User: Which surface of the target does this minibinder cover? The target is an OmpR family DNA-binding response regulator from Actinomycetes.

Target: MRALLRRHDDGPPTLDLGERWLDVAGRRVVGGAEGPVELSGRECQLLHLFASHPRHVLTRDELRRRVFEDADSPGAVDTYVYYLRRKLGRGVVRTVRGLGYQMGSA

Starting binder: SEEAKEEFKKLSERMEETMDRFMRVYDESDEEEPSESLEEEIRLVDENIEIAEEYIRLAEKNGLNTESAKKFLSDLKKMKKMVEKALAQ

Folding the sequences together gives this model.
Amino acid sequence: MRALLRRHDDGPPTLDLGERWLDVAGRRVVGGAEGPVELSGRECQLLHLFASHPRHVLTRDELRRRVFEDADSPGAVDTYVYYLRRKLGRGVVRTVRGLGYQMGSA
Amino acid sequence: SEEAKEEFKKLSERMEETMDRFMRVYDESDEEEPSESLEEEIRLVDENIEIAEEYIRLAEKNGLNTESAKKFLSDLKKMKKMVEKALAQ
Repeated sequence: MRALLRRHDDGPPTLDLGERWLDVAGRRVVGGAEGPVELSGRECQLLHLFASHPRHVLTRDELRRRVFEDADSPGAVDTYVYYLRRKLGRGVVRTVRGLGYQMGSA
Repeated sequence: SEEAKEEFKKLSERMEETMDRFMRVYDESDEEEPSESLEEEIRLVDENIEIAEEYIRLAEKNGLNTESAKKFLSDLKKMKKMVEKALAQ
């Protein structure tokens, strides 16, 4: 994987998720055994934010402000976390009960 | 009116609370034996669909914007299909 990243260093930004990578410009997760996983624009923004702050617990309010507008649907943060988990596995994002969510590793 | 405003607040709080319960059930589910939790997830998403539909009807009655609520309803229906697919496996 590291050799592949070096061969494509001049391409769009990618973020290391641990065992996989987020291709931000392509809106997909690559490097997994099942091939690329396509993300919606909102899903990609959400995962990008988690991957950019992997050790921080991001509150629902912070996630709402940075990824969703105030007029977005009730529960939008939870909805999109659920979508990411269904597409990428339950471990991709951790729930921190009473606070919010954090980038996961599994 | 003030009465309608209070009804909207209650419905919005119920939608958020029900979504939180859904996520708790999902987070706490047994991946090896998921059917009981998947059935509860379906019940919770169905409850939230009903609440969202009531919210939309009230908003339409009062001439208010329904875009956000209709988006949430659409998302709930998508989530229901995902849970149903998982339960069928």

Advisor: The binder's first and third helices cover the target helix carrying Asp78, Tyr82 and Tyr83, the loop around Pro74, and several nearby arginines. All structures and effects here are computed, with each outcome judged from a predicted interface and none measured.

User: The first trial is Met19Ala, in binder helix 1. The methionine lies against the target's Asp78.

Advisor: This is expected to reduce affinity sharply. Alanine still touches Asp78, but binder Phe72 loses target Pro74 as other contacts shift. The long side chain probably fills space that a methyl group cannot.

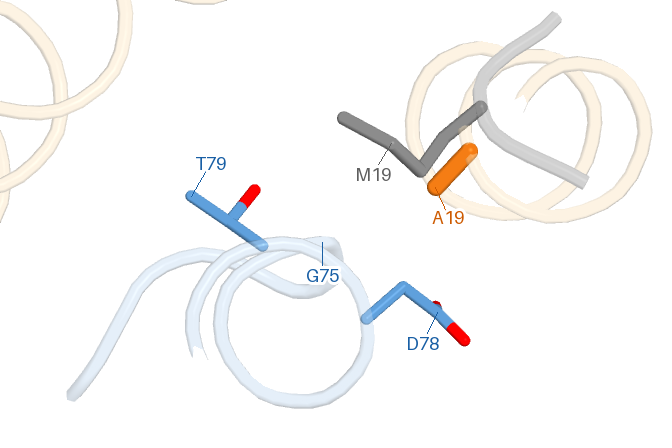
Met19Ala near target Gly75, Asp78 and Thr79, with the old side chain gray, the new one orange and target residues blue. Each close-up shows one of several predicted models, with close polar atoms joined by dashes; the description keeps to bonds found in a majority of the models.

User: What about Asp20Asn + Tyr26Trp, both in helix 1? Asp20 forms a salt bridge with target Arg60 but sits near Asp78, while Tyr26 rests on target Tyr82, Arg85 and Arg90.

Advisor: Predicted affinity falls a long way, and the binder cannot be placed reliably. Tryptophan may be too bulky here, though neither change is isolated.

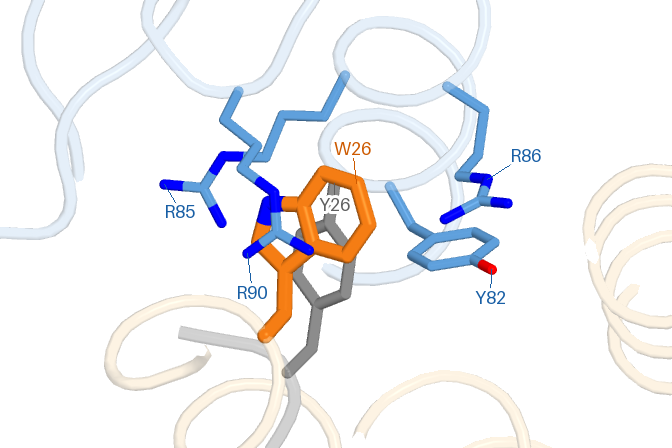
Tyr26Trp beside target Tyr82, Arg85, Arg86 and Arg90.

User: And Met79Val, in helix 3, where methionine contacts the target's Thr79 and Tyr82?

Advisor: In this background, it is expected to reduce affinity. Valine touches Tyr82 and Tyr83 instead, while binder Met82 loses target Tyr82 and binder Phe72 loses Pro74. The shorter, branched residue may unsettle its neighbours' packing.

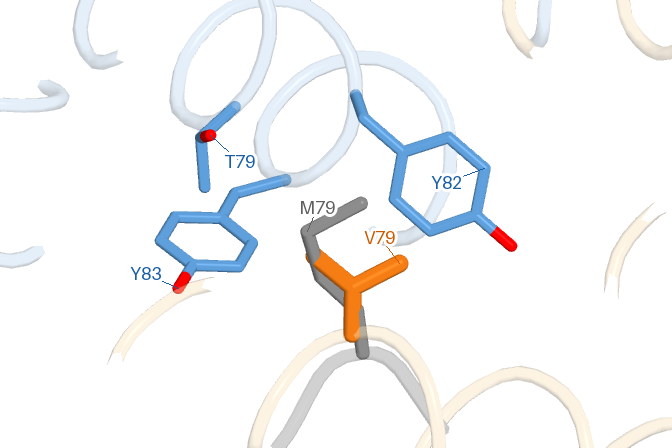
Met79Val with target Thr79, Tyr82 and Tyr83.

User: Next is Met19His + Ser29Asp, in helix 1. Met19 meets target Asp78, and Ser29 hydrogen-bonds to target Arg90.

Advisor: A large loss of affinity is predicted, with no dependable binding geometry. A rigid, polar ring may replace flexible methionine poorly, but the aspartate could also contribute.

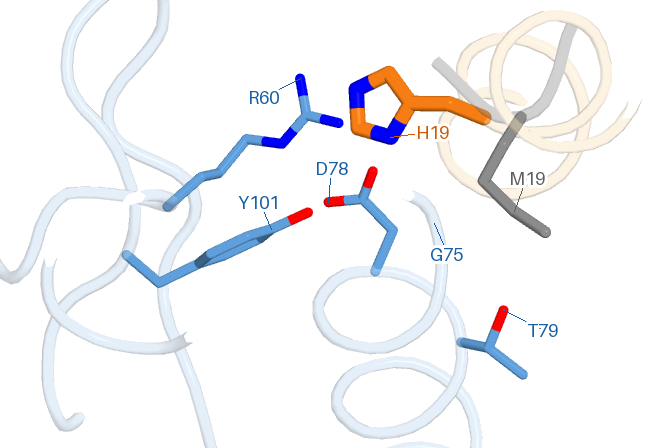
Met19His among target Arg60, Gly75, Asp78, Thr79 and Tyr101.

User: How does Ser68Leu fare? This helix 3 serine hydrogen-bonds to the target backbone at Asp72 and Ser73.

Advisor: The change is expected to reduce affinity. Leucine leans on target Ala71 and Asp72, but has no hydroxyl, and that packing apparently fails to repay the lost hydrogen bonds.

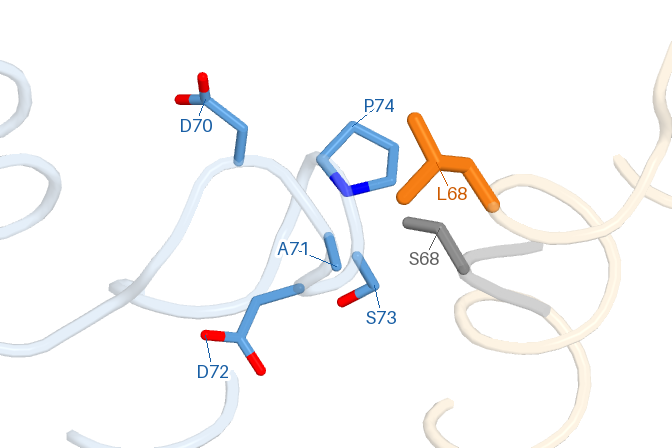
Ser68Leu along the target stretch from Asp70 to Pro74.

User: Consider Lys10Glu + Lys85Ala, in helices 1 and 3. Neither lysine keeps contact with the target.

Advisor: Predicted affinity stays about level. The replacements make no lasting contact either, which probably explains it. The starting design remains the incumbent.

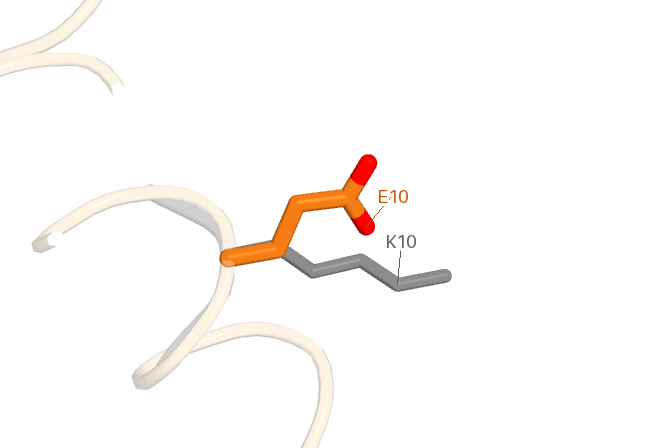
Lys10Glu, with no target residue near enough to draw.

User: What happens with Phe22Trp? That helix 1 phenylalanine sits against target Tyr82.

Advisor: Affinity is expected to drop steeply, and the docking becomes uncertain. Both residues are aromatic, so the likely trouble is fitting the larger indole beside Tyr82.

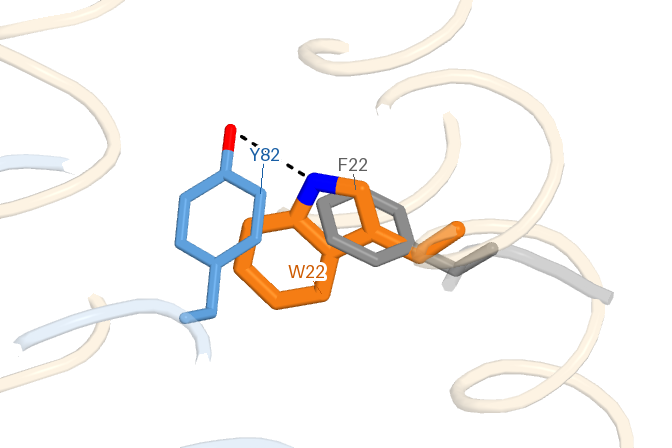
Phe22Trp next to target Tyr82.

User: Then Asp27Gly, also in helix 1. The aspartate makes salt bridges with target Arg85 and Arg97 and a hydrogen bond with Thr95.

Advisor: This is expected to reduce affinity greatly, leaving no trustworthy model of the complex. Glycine removes a carboxylate suited to this basic patch and may also loosen the helix.

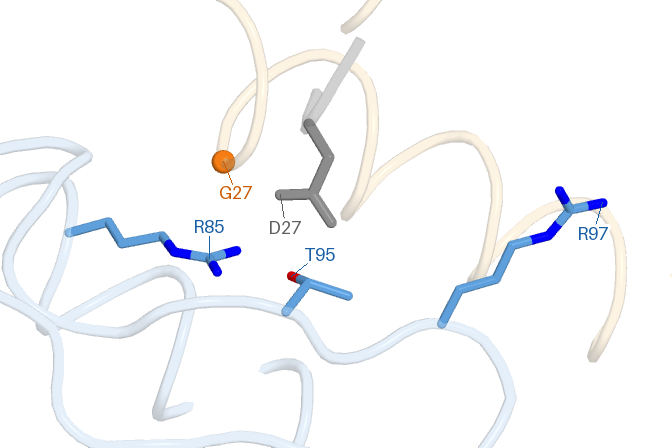
Asp27Gly facing target Arg85, Thr95 and Arg97.

User: Now Arg24Gln + Glu31Trp + Met79Leu. Arg24 in helix 1 lies against the target's like-charged Arg97, loop residue Glu31 pairs with target Arg90, and Met79 touches target Thr79 and Tyr82.

Advisor: Together they bring a major predicted loss of affinity and an unresolved binding position. Giving up the Arg90 salt bridge is one possible cause, but the changes cannot be separated.

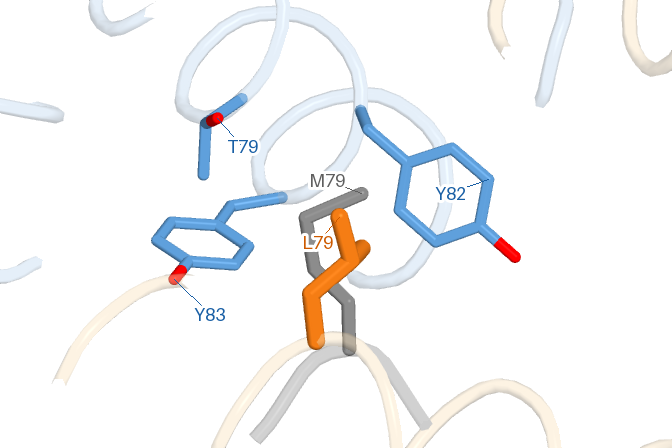
Met79Leu against target Thr79, Tyr82 and Tyr83.

User: What of Asp20Ser + Asp30Gly? Asp20 lies between the target's oppositely charged Arg60 and like-charged Asp78. Asp30, in the loop after helix 1, has no stable partner.

Advisor: The pair is expected to enhance affinity and becomes the incumbent. Ser20 only grazes Asp78, and the Gly30 backbone hydrogen-bonds to target Arg90. Binder Glu33 gains salt bridges with target Arg86 and Arg90, while Glu31 loses its own and Ser29 loses a backbone bond. Reduced repulsion, a more adaptable loop, or both could be responsible.

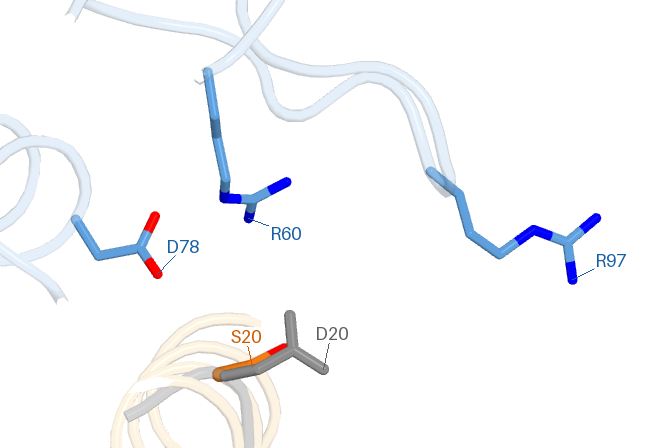
Asp20Ser with target Arg60, Asp78 and Arg97.

User: On that incumbent comes Ser37Ala + Asn48Phe + Ala86Leu. The first two, in helix 2, lack steady target contacts, and Ala86 in helix 3 brushes target Arg86.

Advisor: Expected affinity is far lower, with no credible placement of the binder. The old contacts don't explain this, though the helix 2 changes might disturb the binder's own fold.

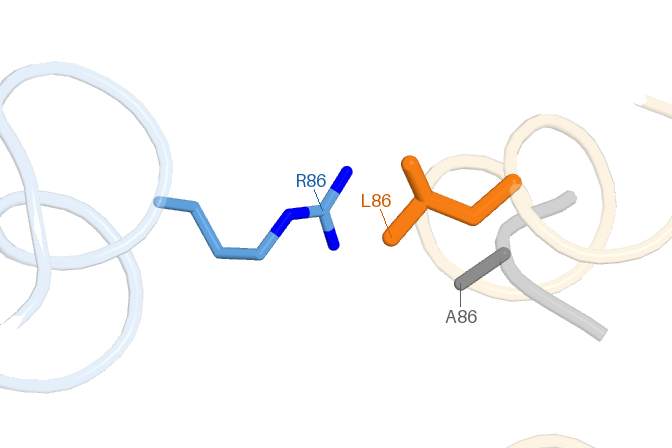
Ala86Leu near target Arg86.

User: What does Phe72Asn do? In the incumbent, this helix 3 ring rests on target Gly75.

Advisor: It is expected to leave affinity essentially unchanged, so it is not kept. Asparagine touches and hydrogen-bonds to target Ser73, perhaps trading ring packing for a polar contact of similar worth.

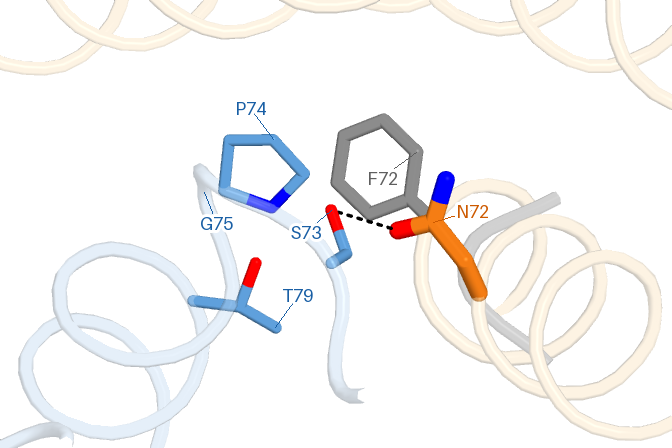
Phe72Asn beside target Ser73, Pro74, Gly75 and Thr79.

User: Met79Val comes up again, now alongside Ser20 and Gly30. The methionine still contacts target Thr79 and Tyr82.

Advisor: Here it is expected to enhance affinity, and it joins the incumbent. Valine again meets Tyr82 and Tyr83, but now binder Met19 gains target Gly75 and Thr79, although Ser29 loses its bond to Arg90. Met19 may be taking up the vacated space. The opposite result earlier suggests that valine's value depends on its surroundings.

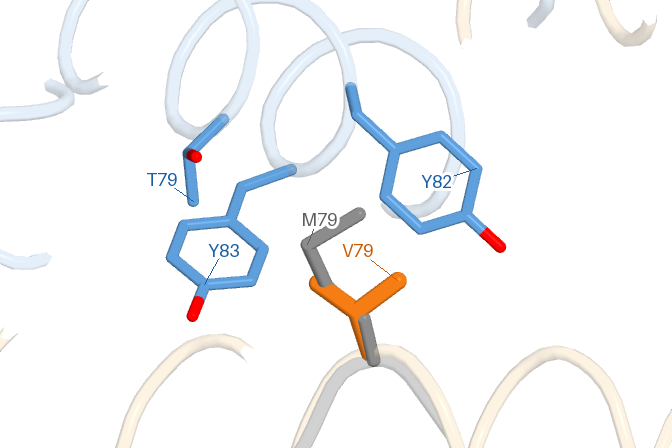
Met79Val beside target Thr79, Tyr82 and Tyr83.

User: How about Glu41Met + Phe72Asn + Ala86Leu? Glu41 in helix 2 has no regular target contact, Phe72 now covers target Ser73, Pro74 and Gly75, and Ala86 skims target Arg86.

Advisor: Predicted affinity rises, and all three are carried forward. Met41 packs against target Tyr82, Asn72 scarcely reaches Pro74, and Leu86 lightly touches Tyr82 and Arg86. Binder Tyr26 gains Arg86, and binder Asp75 exchanges Thr79 for Tyr80. More nonpolar cover around Tyr82 is a plausible reason, though no single change can claim the gain.

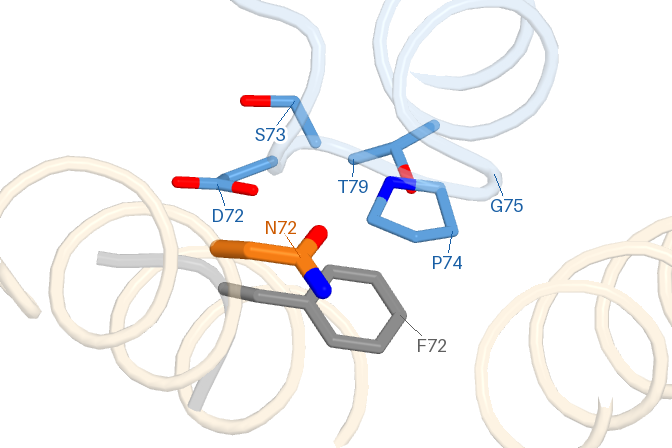
Phe72Asn with target Asp72, Ser73, Pro74, Gly75 and Thr79.

User: Take Glu28Asn + Lys78Arg. Glu28 in helix 1 just reaches target Arg97, and Lys78 in helix 3 lies on target Tyr83.

Advisor: No real shift in affinity is expected, and the incumbent stands. Asn28 has no steady partner, while Arg78 keeps the Tyr83 contact but nears the target's positive Lys87. Little of consequence seems gained or lost.

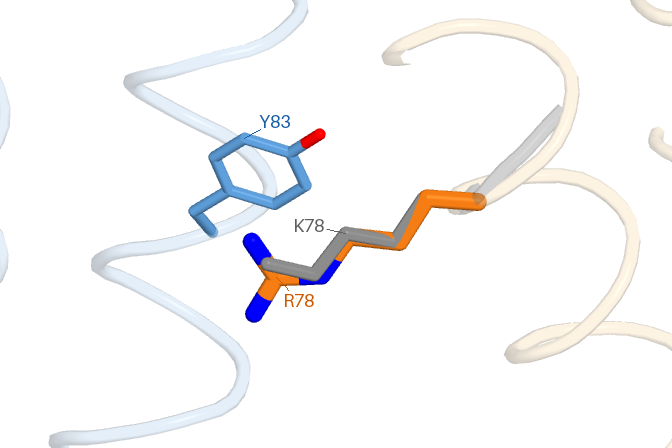
Lys78Arg next to target Tyr83.

User: And Met23Gly + Met41Phe? Met23 in helix 1 spans target Asp78, Val81, Tyr82 and Arg85, while Met41 touches Tyr82.

Advisor: These are expected to reduce affinity severely, and the arrangement of the complex becomes doubtful. Glycine probably leaves a central hollow, and phenylalanine may crowd Tyr82, but their shares are unknown.

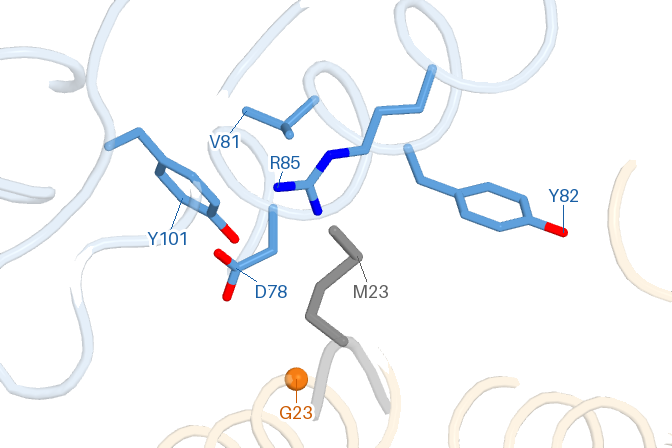
Met23Gly, laid onto the earlier design's pose, with target Asp78, Val81, Tyr82, Arg85 and Tyr101.

User: What about Lys78Arg alone, replacing the lysine that rests on target Tyr83?

Advisor: Computed affinity hardly moves, so lysine stays. Arginine also lies on Tyr83, suggesting that either long side chain can cover the ring.

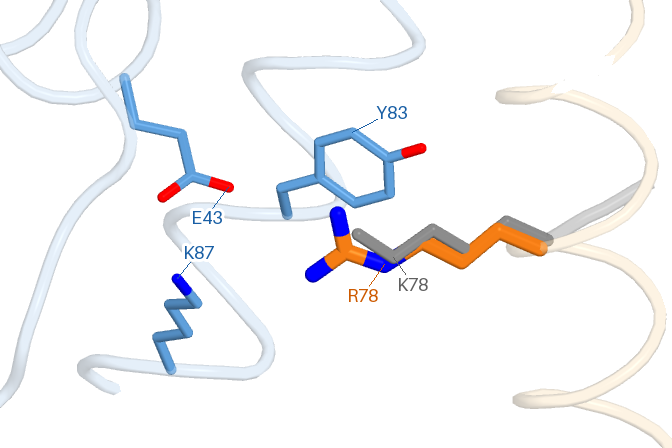
Lys78Arg with target Glu43, Tyr83 and Lys87.

User: Which design comes out best overall?

Advisor: The incumbent carrying Asp20Ser + Asp30Gly + Glu41Met + Phe72Asn + Met79Val + Ala86Leu. Its interface is modelled with confidence, and its predicted affinity is far above that of the start.

Final binder: SEEAKEEFKKLSERMEETMSRFMRVYDESGEEEPSESLEEMIRLVDENIEIAEEYIRLAEKNGLNTESAKKNLSDLKKVKKMVEKLLAQ

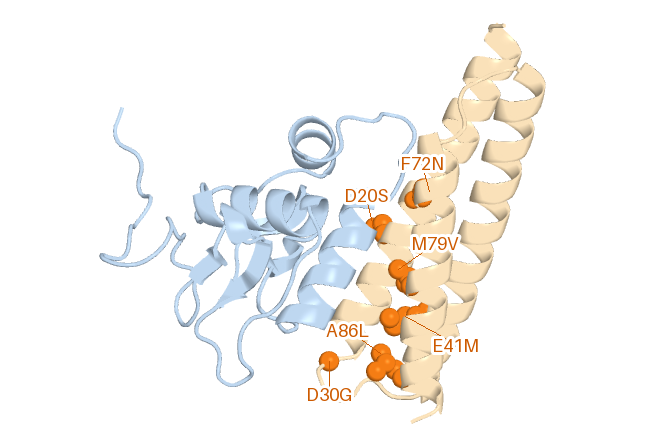
The final complex, with the target pale blue, the binder pale orange and side chains differing from the start as orange spheres.

User: So what does this target want from a binder?

Advisor: The predictions favor close, largely nonpolar packing around target Tyr82 and Tyr83, supplied by binder Phe22, Met23, Tyr26, Met41, Val79 and Met82, with Met19 reaching Gly75 and Asp78. Fit matters: shrinking Met19 or enlarging Phe22 is strongly disfavored, and valine at 79 helps only in the later background.

Around that core, they favor polar partners: binder Asp27 for target Arg85 and Thr95, Glu33 and the Gly30 backbone for the Arg86 and Arg90 patch, Asp75 for the target's Tyr80 and Tyr83, and a small hydrogen-bonding residue at 68 for the loop around target Asp72. Serine at 20, near target Asp78, is favored together with Gly30. Binder position 72 accepts phenylalanine or asparagine, and 78 lysine or arginine. The models argue against stripping the carboxylate from 27, putting leucine at 68, or assuming that positions away from the interface can change freely.